User: The target is a bacterial esterase.

Target sequence: MIIQTKLSLPQHYDPNHAYPLILCNDGELRHLQTLKEKAILVGLLPENRLTDYTPWHAEAIRPGTENFGGQADEYHNELFNNVLPELQSRYSIDTNEIIYGGYSLGGLAAVYSLYRTNIPSAVFSICGSFWYPEFVNFCKENPVINQNASVYLCNGKTEGIHHHNILDTAPQCAEEIHALIRKQLNSITSVLDEFGHHENLTNRYKVLSDWLEKQL

Starting minibinder: GEEEIARMVARKLEKVAKLAPGEVYDASDIAAEVLKEFGYSPTDGDTPSTIKRVAIEADKLVDML

Folding the sequences together gives this model.
């Protein structure tokens, strides 16, 4: 499995300063630019989002489209055991400040990582796809192993409500995941706003960026 | 009508996801772009409500991936 990377270094990068590292699924660095002088930003480009960000196989939502391939464990193995060490060998990174997050399926992958590894010091998710088949049940049945992580979760209360398929369960699933994580971790920020999946994204990322700045 | 425009907005949202994975765009921003192409004036008092309706209808057509 290959993860391509997009790198943003501080303008006056100092190899004697240990920088926080922010790993962002899908390479979406545009909304995080206010942090570019305080942290090393790395966008992560998967080979296939439907396969690399999902914890197990599931059927496609719409007939005739691609199924979900369920290789998030392999993706996280590549990320944390190959990509991250390579970045650490090339750049001065504070090993205690490894932040990992994403949007939608990328947010699902980031939250799933809480149950599989303790490497990230913080995890964030914007509109995480917690409607994913069996994900809520998995989180009920399995403990978070990353007990020291600070977590930021944002979902919209109207995500999916106009769909007539599994997506219309998204608000309820998000409420359940936010509550389950809150029960298991000491440091969580949970935001449930009034917007849909493709709405209010500039503001959602602005609030996330304010939270991230406090983690640095 | 608005339904045709909403289908175009949905296709653009999906196209952005395929061609520029990791680019995150509000459906309202895409709807505003498409409505402009259909001759809607950004200064017309009804355009903001039309953008909102079209964005909501487009959201119904796009998976949350």
């Amino acid at each position: 499995m290959i993860i391509q990377t997009k790198l943003s270094l501080p303008q006056h990068y100092d190899p004697n300063h240990a920088y926080p590292l922010i790993l962002c699924n899908d390479g979406e660095l545009r909304h995080l630019q206010t942090l570019k002088e305080k942290a090393i930003l790395v966008g992560l480009l998967p080979e296939n989002r439907l396969t690399d960000y999902t914890p197990w196989h599931a059927e496609a939502i719409r007939p005739g489209t691609e199924n979900f391939g369920g290789q998030a464990d392999e993706y996280h193995n590549e990320l944390f055991n190959n990509v991250l060490p390579e970045l650490q060998s090339r750049y001065s990174i504070d090993t205690n400040e490894i932040i990992y997050g994403g949007y939608s399926l990328g947010g699902l992958a980031a939250v799933y990582s809480l149950y599989r590894t303790n490497i990230p010091s913080a995890v964030f998710s914007i509109c995480g796809s917690f409607w994913y088949p069996e994900f809520v049940n998995f989180c009920k049945e399995n403990p978070v192993i990353n007990q020291n992580a600070s977590v930021y979760l944002c979902n919209g209360k109207t995500e999916g409500i106009h769909h007539h398929n599994i997506l219309d369960t998204a608000p309820q699933c998000a409420e359940e995941i936010h509550a389950l994580i809150r029960k298991q971790l000491n440091s969580i920020t949970s935001v449930l706003d009034e917007f849909g999946h493709h709405e209010n994204l500039t503001n959602r990322y602005k609030v996330l960026s304010d939270w991230l700045e406090k983690q640095l | 009508g608005e339904e045709e425009i909403a289908r175009m907005v949905a296709r653009k949202l999906e196209k952005v996801a395929k061609l520029a994975p990791g680019e995150v765009y509000d459906a309202s921003d895409i709807a505003a772009e498409v409505l402009k192409e259909f001759g809607y004036s950004p200064t017309d008092g009804d355009t903001p409500s039309t953008i909102k309706r079209v964005a909501i209808e487009a959201d119904k057509l796009v998976d949350m991936l």

Advisor: Every structure and binding outcome here is computed rather than measured.

User: Binder G22, in a loop, grazes target D26 and E28. Would the G22->K mutant bind better or worse than the starting design, our reference?

Advisor: Neither; the prediction is about the same, so the reference stays. The lysine only brushes target E28, and binder E23 loses both its salt bridge to target R30 and its unfavorable proximity to E28. The added charge apparently finds no firm partner.

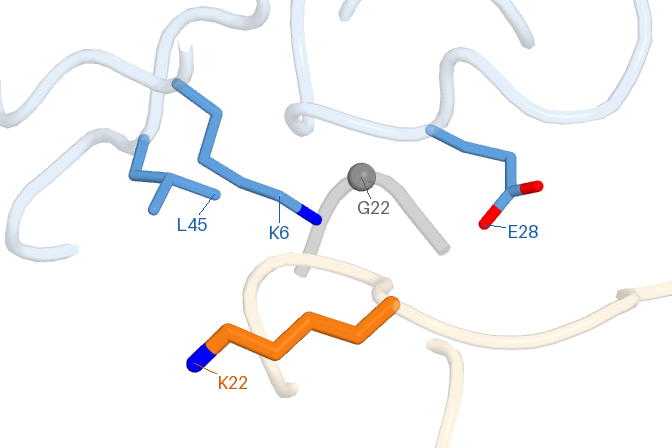
G22->K near target K6, E28 and L45, with the old side chain gray, the new one orange and target residues blue. The close-ups each come from a single predicted structure, whose polar contacts are dashed; some don't hold up in repeat predictions, and the text doesn't count them.

User: In the binder's tail, M64 lies against target E159, G160, L167 and H197, and its backbone hydrogen-bonds to S104 and S129. What would you expect from M64->L?

Advisor: Expect roughly unchanged binding, so the swap is not kept. Leucine preserves those contacts and adds target W131, probably just replacing one hydrophobic filler with another.

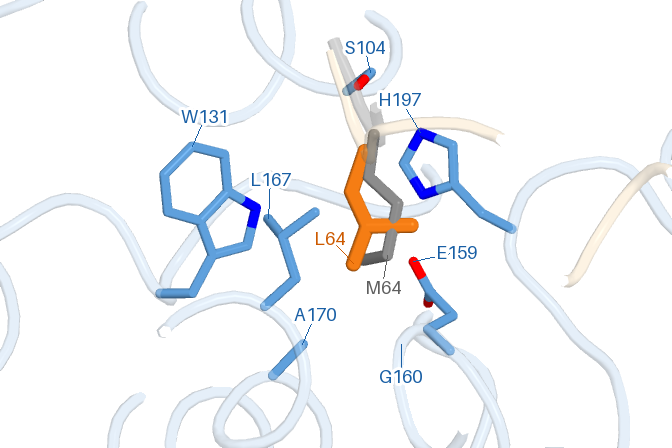
M64->L among target S104, W131, E159, L167 and H197.

User: Binder loop residue E23 pairs with target R30 but sits near acidic E28. The binder's terminal L65 touches target L50, F68, L105 and W131, with backbone bonds to R49, S104 and L105. Would E23->Q + M64->A + L65->F outcompete the reference?

Advisor: Yes, by a large predicted margin, and it becomes the reference. Q23 trades its charged contacts for a hydrogen bond to the backbone of target D26. A64 keeps only target H197, while F65 retains leucine's hydrophobic partners and adds target I61 and L167. Both tail positions lose their backbone bonds. Fuller pocket filling and less repulsion may outweigh that, but no single swap can take the credit.

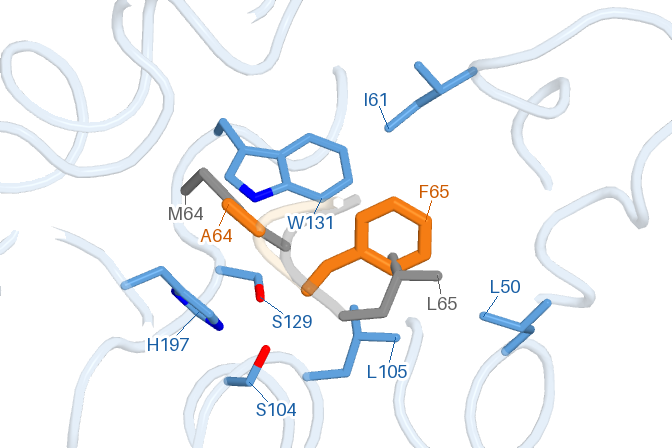
L65->F + M64->A with target L50, I61, L105, W131 and H197.

User: I56, in the binder's third helix, hardly reaches target E199. Is the binder improved by I56->A?

Advisor: It appears so in the predictions, and the swap carries forward. Alanine is just as marginal to E199, but binder D26 gains hydrogen bonds to target N200 and T202, and binder K52 meets target F195. Removing bulk may let the binder seat better.

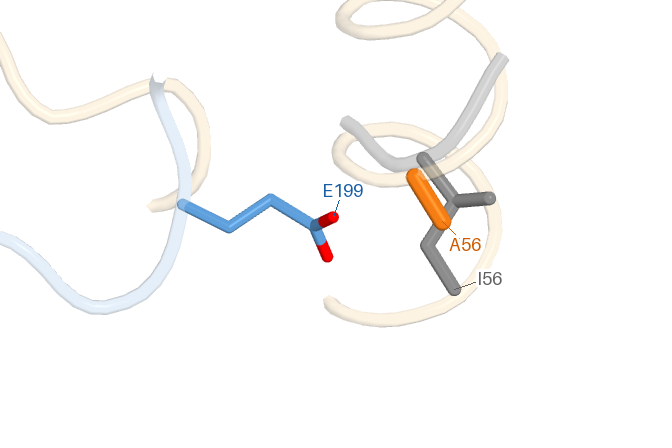
I56->A beside target E199.

User: Binder loop residue V24 rests against target E28, H31, Y103, L201 and Y205, and binder F65 occupies the hydrophobic pocket. Does V24->E + F65->V improve or worsen binding?

Advisor: It greatly worsens predicted binding. E24 keeps only target Y103 and a backbone bond to R30. V65 recovers the tail's bonds to target R49, S104 and L105, but its packing shrinks to W131. An underfilled pocket and a charge in a largely nonpolar patch could both contribute.

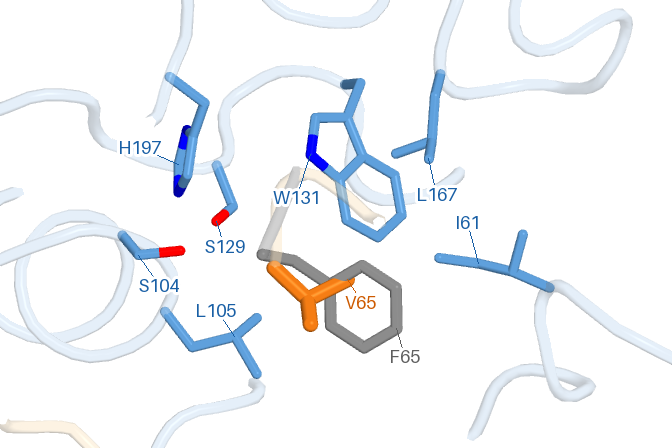
F65->V with target I61, S104, L105, W131 and L167.

User: Binder V24 also bonds through its backbone to target E28, R30 and H31. With V24->A alone, does the binder hold on as well as before?

Advisor: Yes, about as well in the model, and the reference keeps valine. Alanine retains those bonds and still touches target Y103 and Y205, though not L201. The backbone bonds and a small nonpolar side chain seem sufficient.

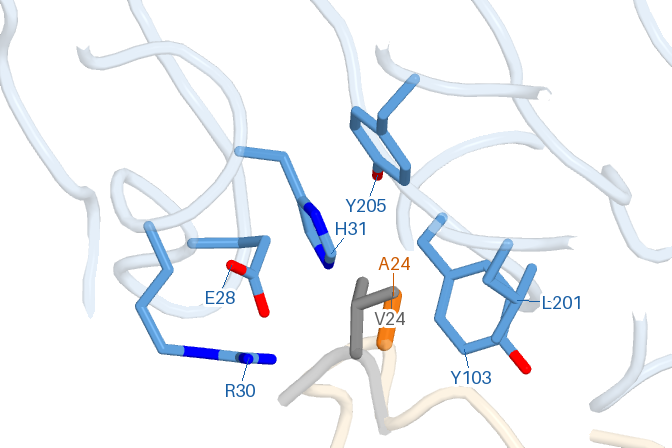
V24->A with target E28, R30, H31, Y103, L201 and Y205.

User: Binder A17 and S28, in the first and second helices, make no lasting target contact. Would A17->M + S28->N bind better or worse?

Advisor: Better, by prediction, making this the new reference. M17 reaches target H198 and N28 hydrogen-bonds to the backbone of target N200, while binder K52 leaves target F195. Either longer side chain, or both, may help by extending the interface.

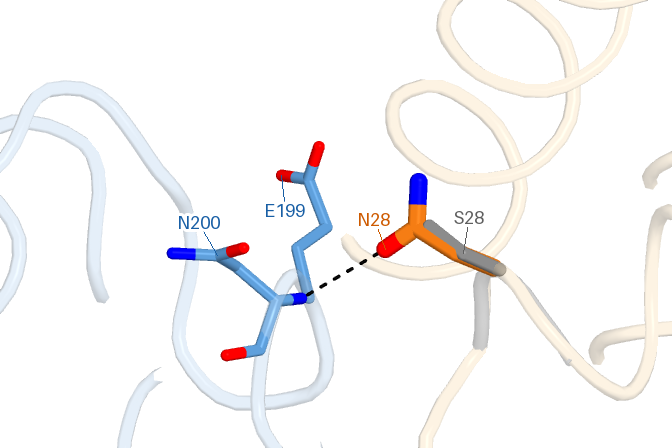
S28->N beside target E199 and N200.

User: Binder A56 only skims target E199. What would you expect from A56->V?

Advisor: Expect little change in binding, so alanine stays. Valine makes fuller contact with E199, but a nonpolar group against an acidic residue probably earns little. If bulk explains the isoleucine result, valine is still small enough.

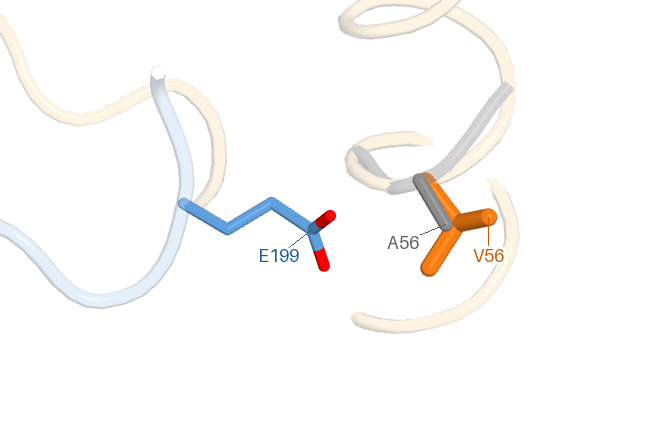
A56->V beside target E199.

User: Binder Q23 contacts target D26 and E28. The binder's own D26, in the same loop, hydrogen-bonds to target N200, L201 and T202, and its tail residue V62 contacts target H163 and H198. Would Q23->V + D26->L + V62->L outcompete the reference?

Advisor: No, it is predicted to lose heavily. The mutant cannot be placed reliably on the target, so its contacts are unknown. Leucine cannot make aspartate's side-chain hydrogen bonds, which makes D26->L a suspect, though the other swaps may contribute.

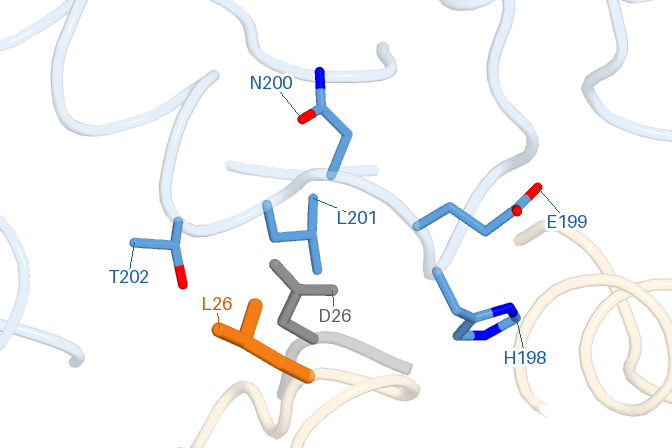
D26->L with target H198, E199, N200, L201 and T202.

User: Binder loop residue P21 grazes target D26 and R49, binder D29 in the second helix bonds to target T202, and binder F65 fills the pocket. Is the binder improved by P21->Y + D29->N + F65->Y?

Advisor: It appears not; computed binding worsens. Each new residue keeps its predecessor's partners, although binder Q23 loses its bond to target D26. The contacts explain little; burying a hydroxyl at position 65 is one possible cost.

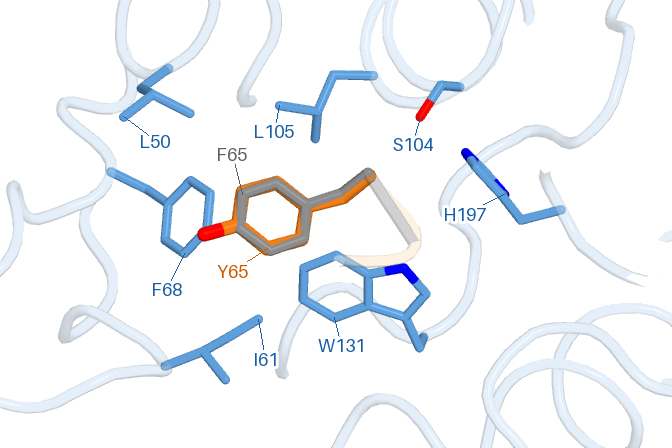
F65->Y among target L50, I61, F68, L105 and W131.

User: Binder loop residue Y25 leans on target R30, and binder A64 on target H197. Can you tell me whether Y25->R + A64->E improves or worsens binding?

Advisor: It sharply worsens modelled binding. R25 faces the positive target R30, and E64 approaches the negative target E159. E64 does bond to target G160 and H163, but binder F65 loses target L167. Repulsion at either site is a plausible cause.

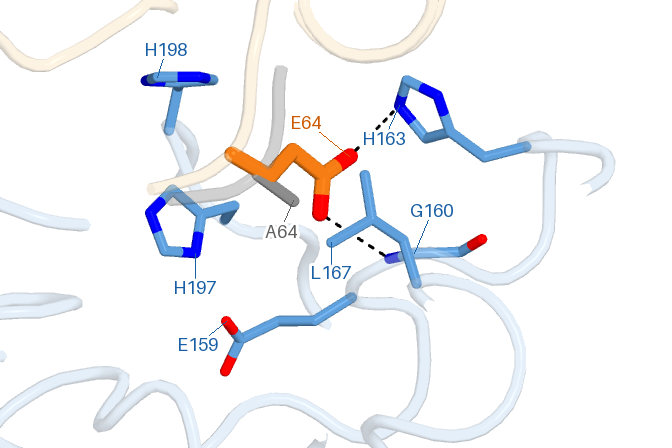
A64->E with target E159, G160, H163, L167 and H197.

User: In the binder's third helix, D59 bonds to the backbone of target H197 and H198, and K60 touches target H162. Binder V62 lies against target H198. Does D59->N + K60->H + V62->S still hold on as well?

Advisor: No, it is predicted to hold on far less well, with no dependable bound structure to inspect. Altering the aspartate's bonds or losing valine's nonpolar contact might loosen this stretch, but the swaps cannot be separated.

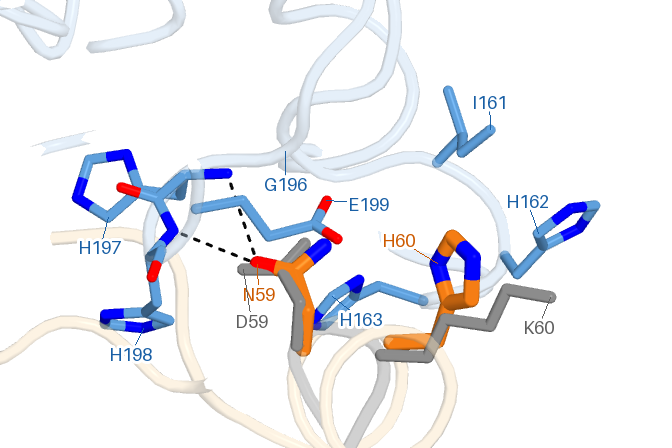
D59->N + K60->H near target H162, H163, H197, H198 and E199.

User: Binder Q23 bonds to the backbone of target D26, and binder V24 sits among target E28, H31, Y103, L201 and Y205. Would Q23->Y + V24->N bind better or worse?

Advisor: Worse than the reference, the prediction says. Y23 touches target E28 but loses the D26 bond. N24 hydrogen-bonds to target H31 and Y205 while leaving E28 and L201. Since alanine gives up L201 harmlessly, the likelier costs are polarity at position 24 or the change at 23.

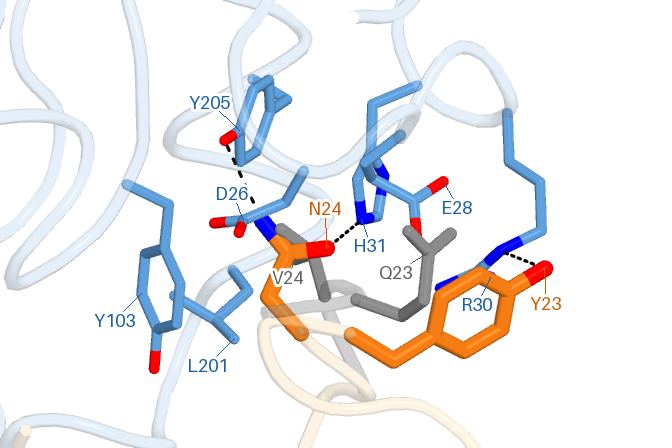
V24->N + Q23->Y with target D26, E28, H31, Y103 and Y205.

User: L13, in the binder's first helix, rests against target H198. What would you expect from L13->K?

Advisor: Expect much weaker binding. Lysine finds no stable target partner, and the binder's loop contacts shift: Y25 gains target H198, while Q23 and V24 lose bonds to target D26 and H31. Leucine may support the loop through hydrophobic packing that a charge disrupts.

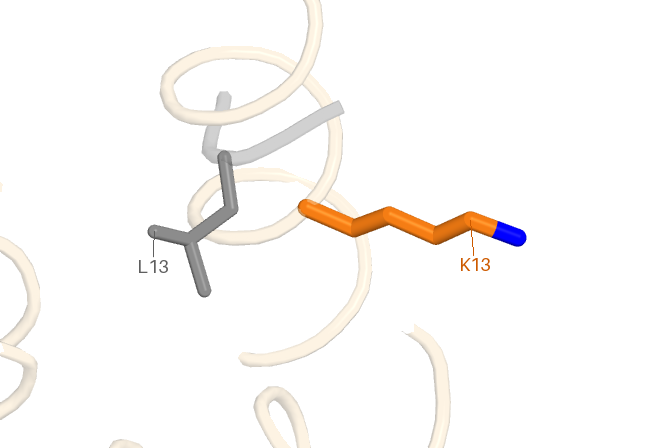
L13->K, with no target residue close enough to be drawn.

User: Binder D26 hydrogen-bonds to the backbone of target N200, L201 and T202, and to the T202 side chain. Would D26->E outcompete the reference?

Advisor: No, it loses by a wide computed margin. Glutamate keeps those bonds, but binder N28 and D29 lose theirs to target N200 and T202. Its extra length probably displaces these neighbors, so matching the charge is not enough.

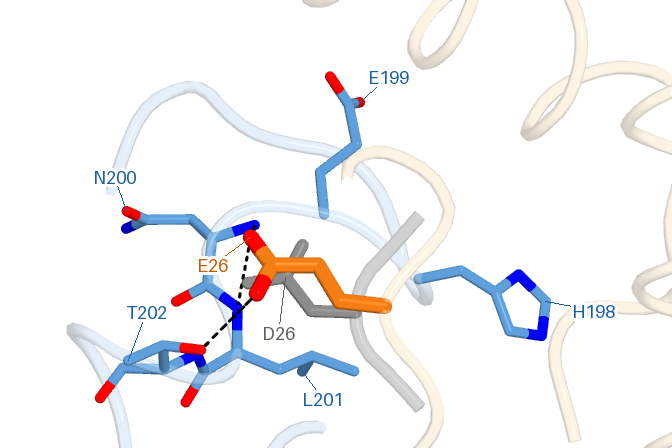
D26->E beside target E199, N200, L201 and T202.

User: Which design comes out best overall?

Advisor: The one carrying A17->M + E23->Q + S28->N + I56->A + M64->A + L65->F, predicted to bind far better than the start.

Its sequence: GEEEIARMVARKLEKVMKLAPGQVYDANDIAAEVLKEFGYSPTDGDTPSTIKRVAAEADKLVDAF

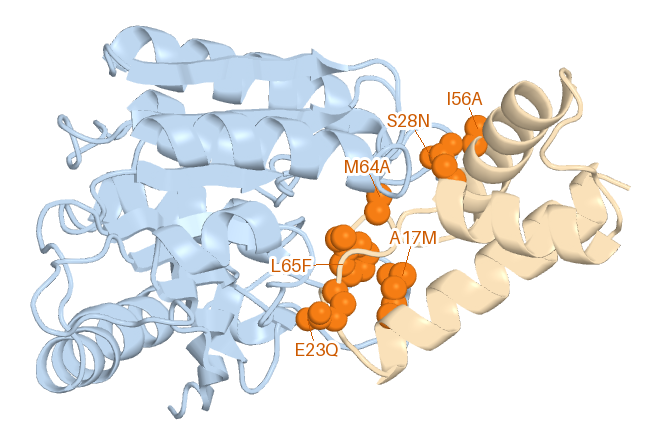
The final complex, with the target pale blue, the binder pale orange and side chains that differ from the start as orange spheres.

User: What does this target want from a binder?

Advisor: The predictions favor a short aspartate at binder position 26, bonding to target N200 through T202, and a hydrophobic leucine at binder position 13 against target H198. Single swaps support both. They also favor alanine or valine at binder positions 24 and 56, facing target Y103 and Y205 in the first case and E199 in the second.

With less certainty, because the swaps come in groups, they favor binder F65 in the pocket around target L105 and W131, with a small A64 beside it. The same holds for binder Q23, N28 and D59 bonding to target backbone, and nonpolar binder M17 and V62 against target H198.

They argue against lengthening binder D26, charging position 13 or restoring isoleucine at 56. More tentatively, they disfavor a polar residue at 24, valine or tyrosine at 65, and like charges facing target R30 or E159.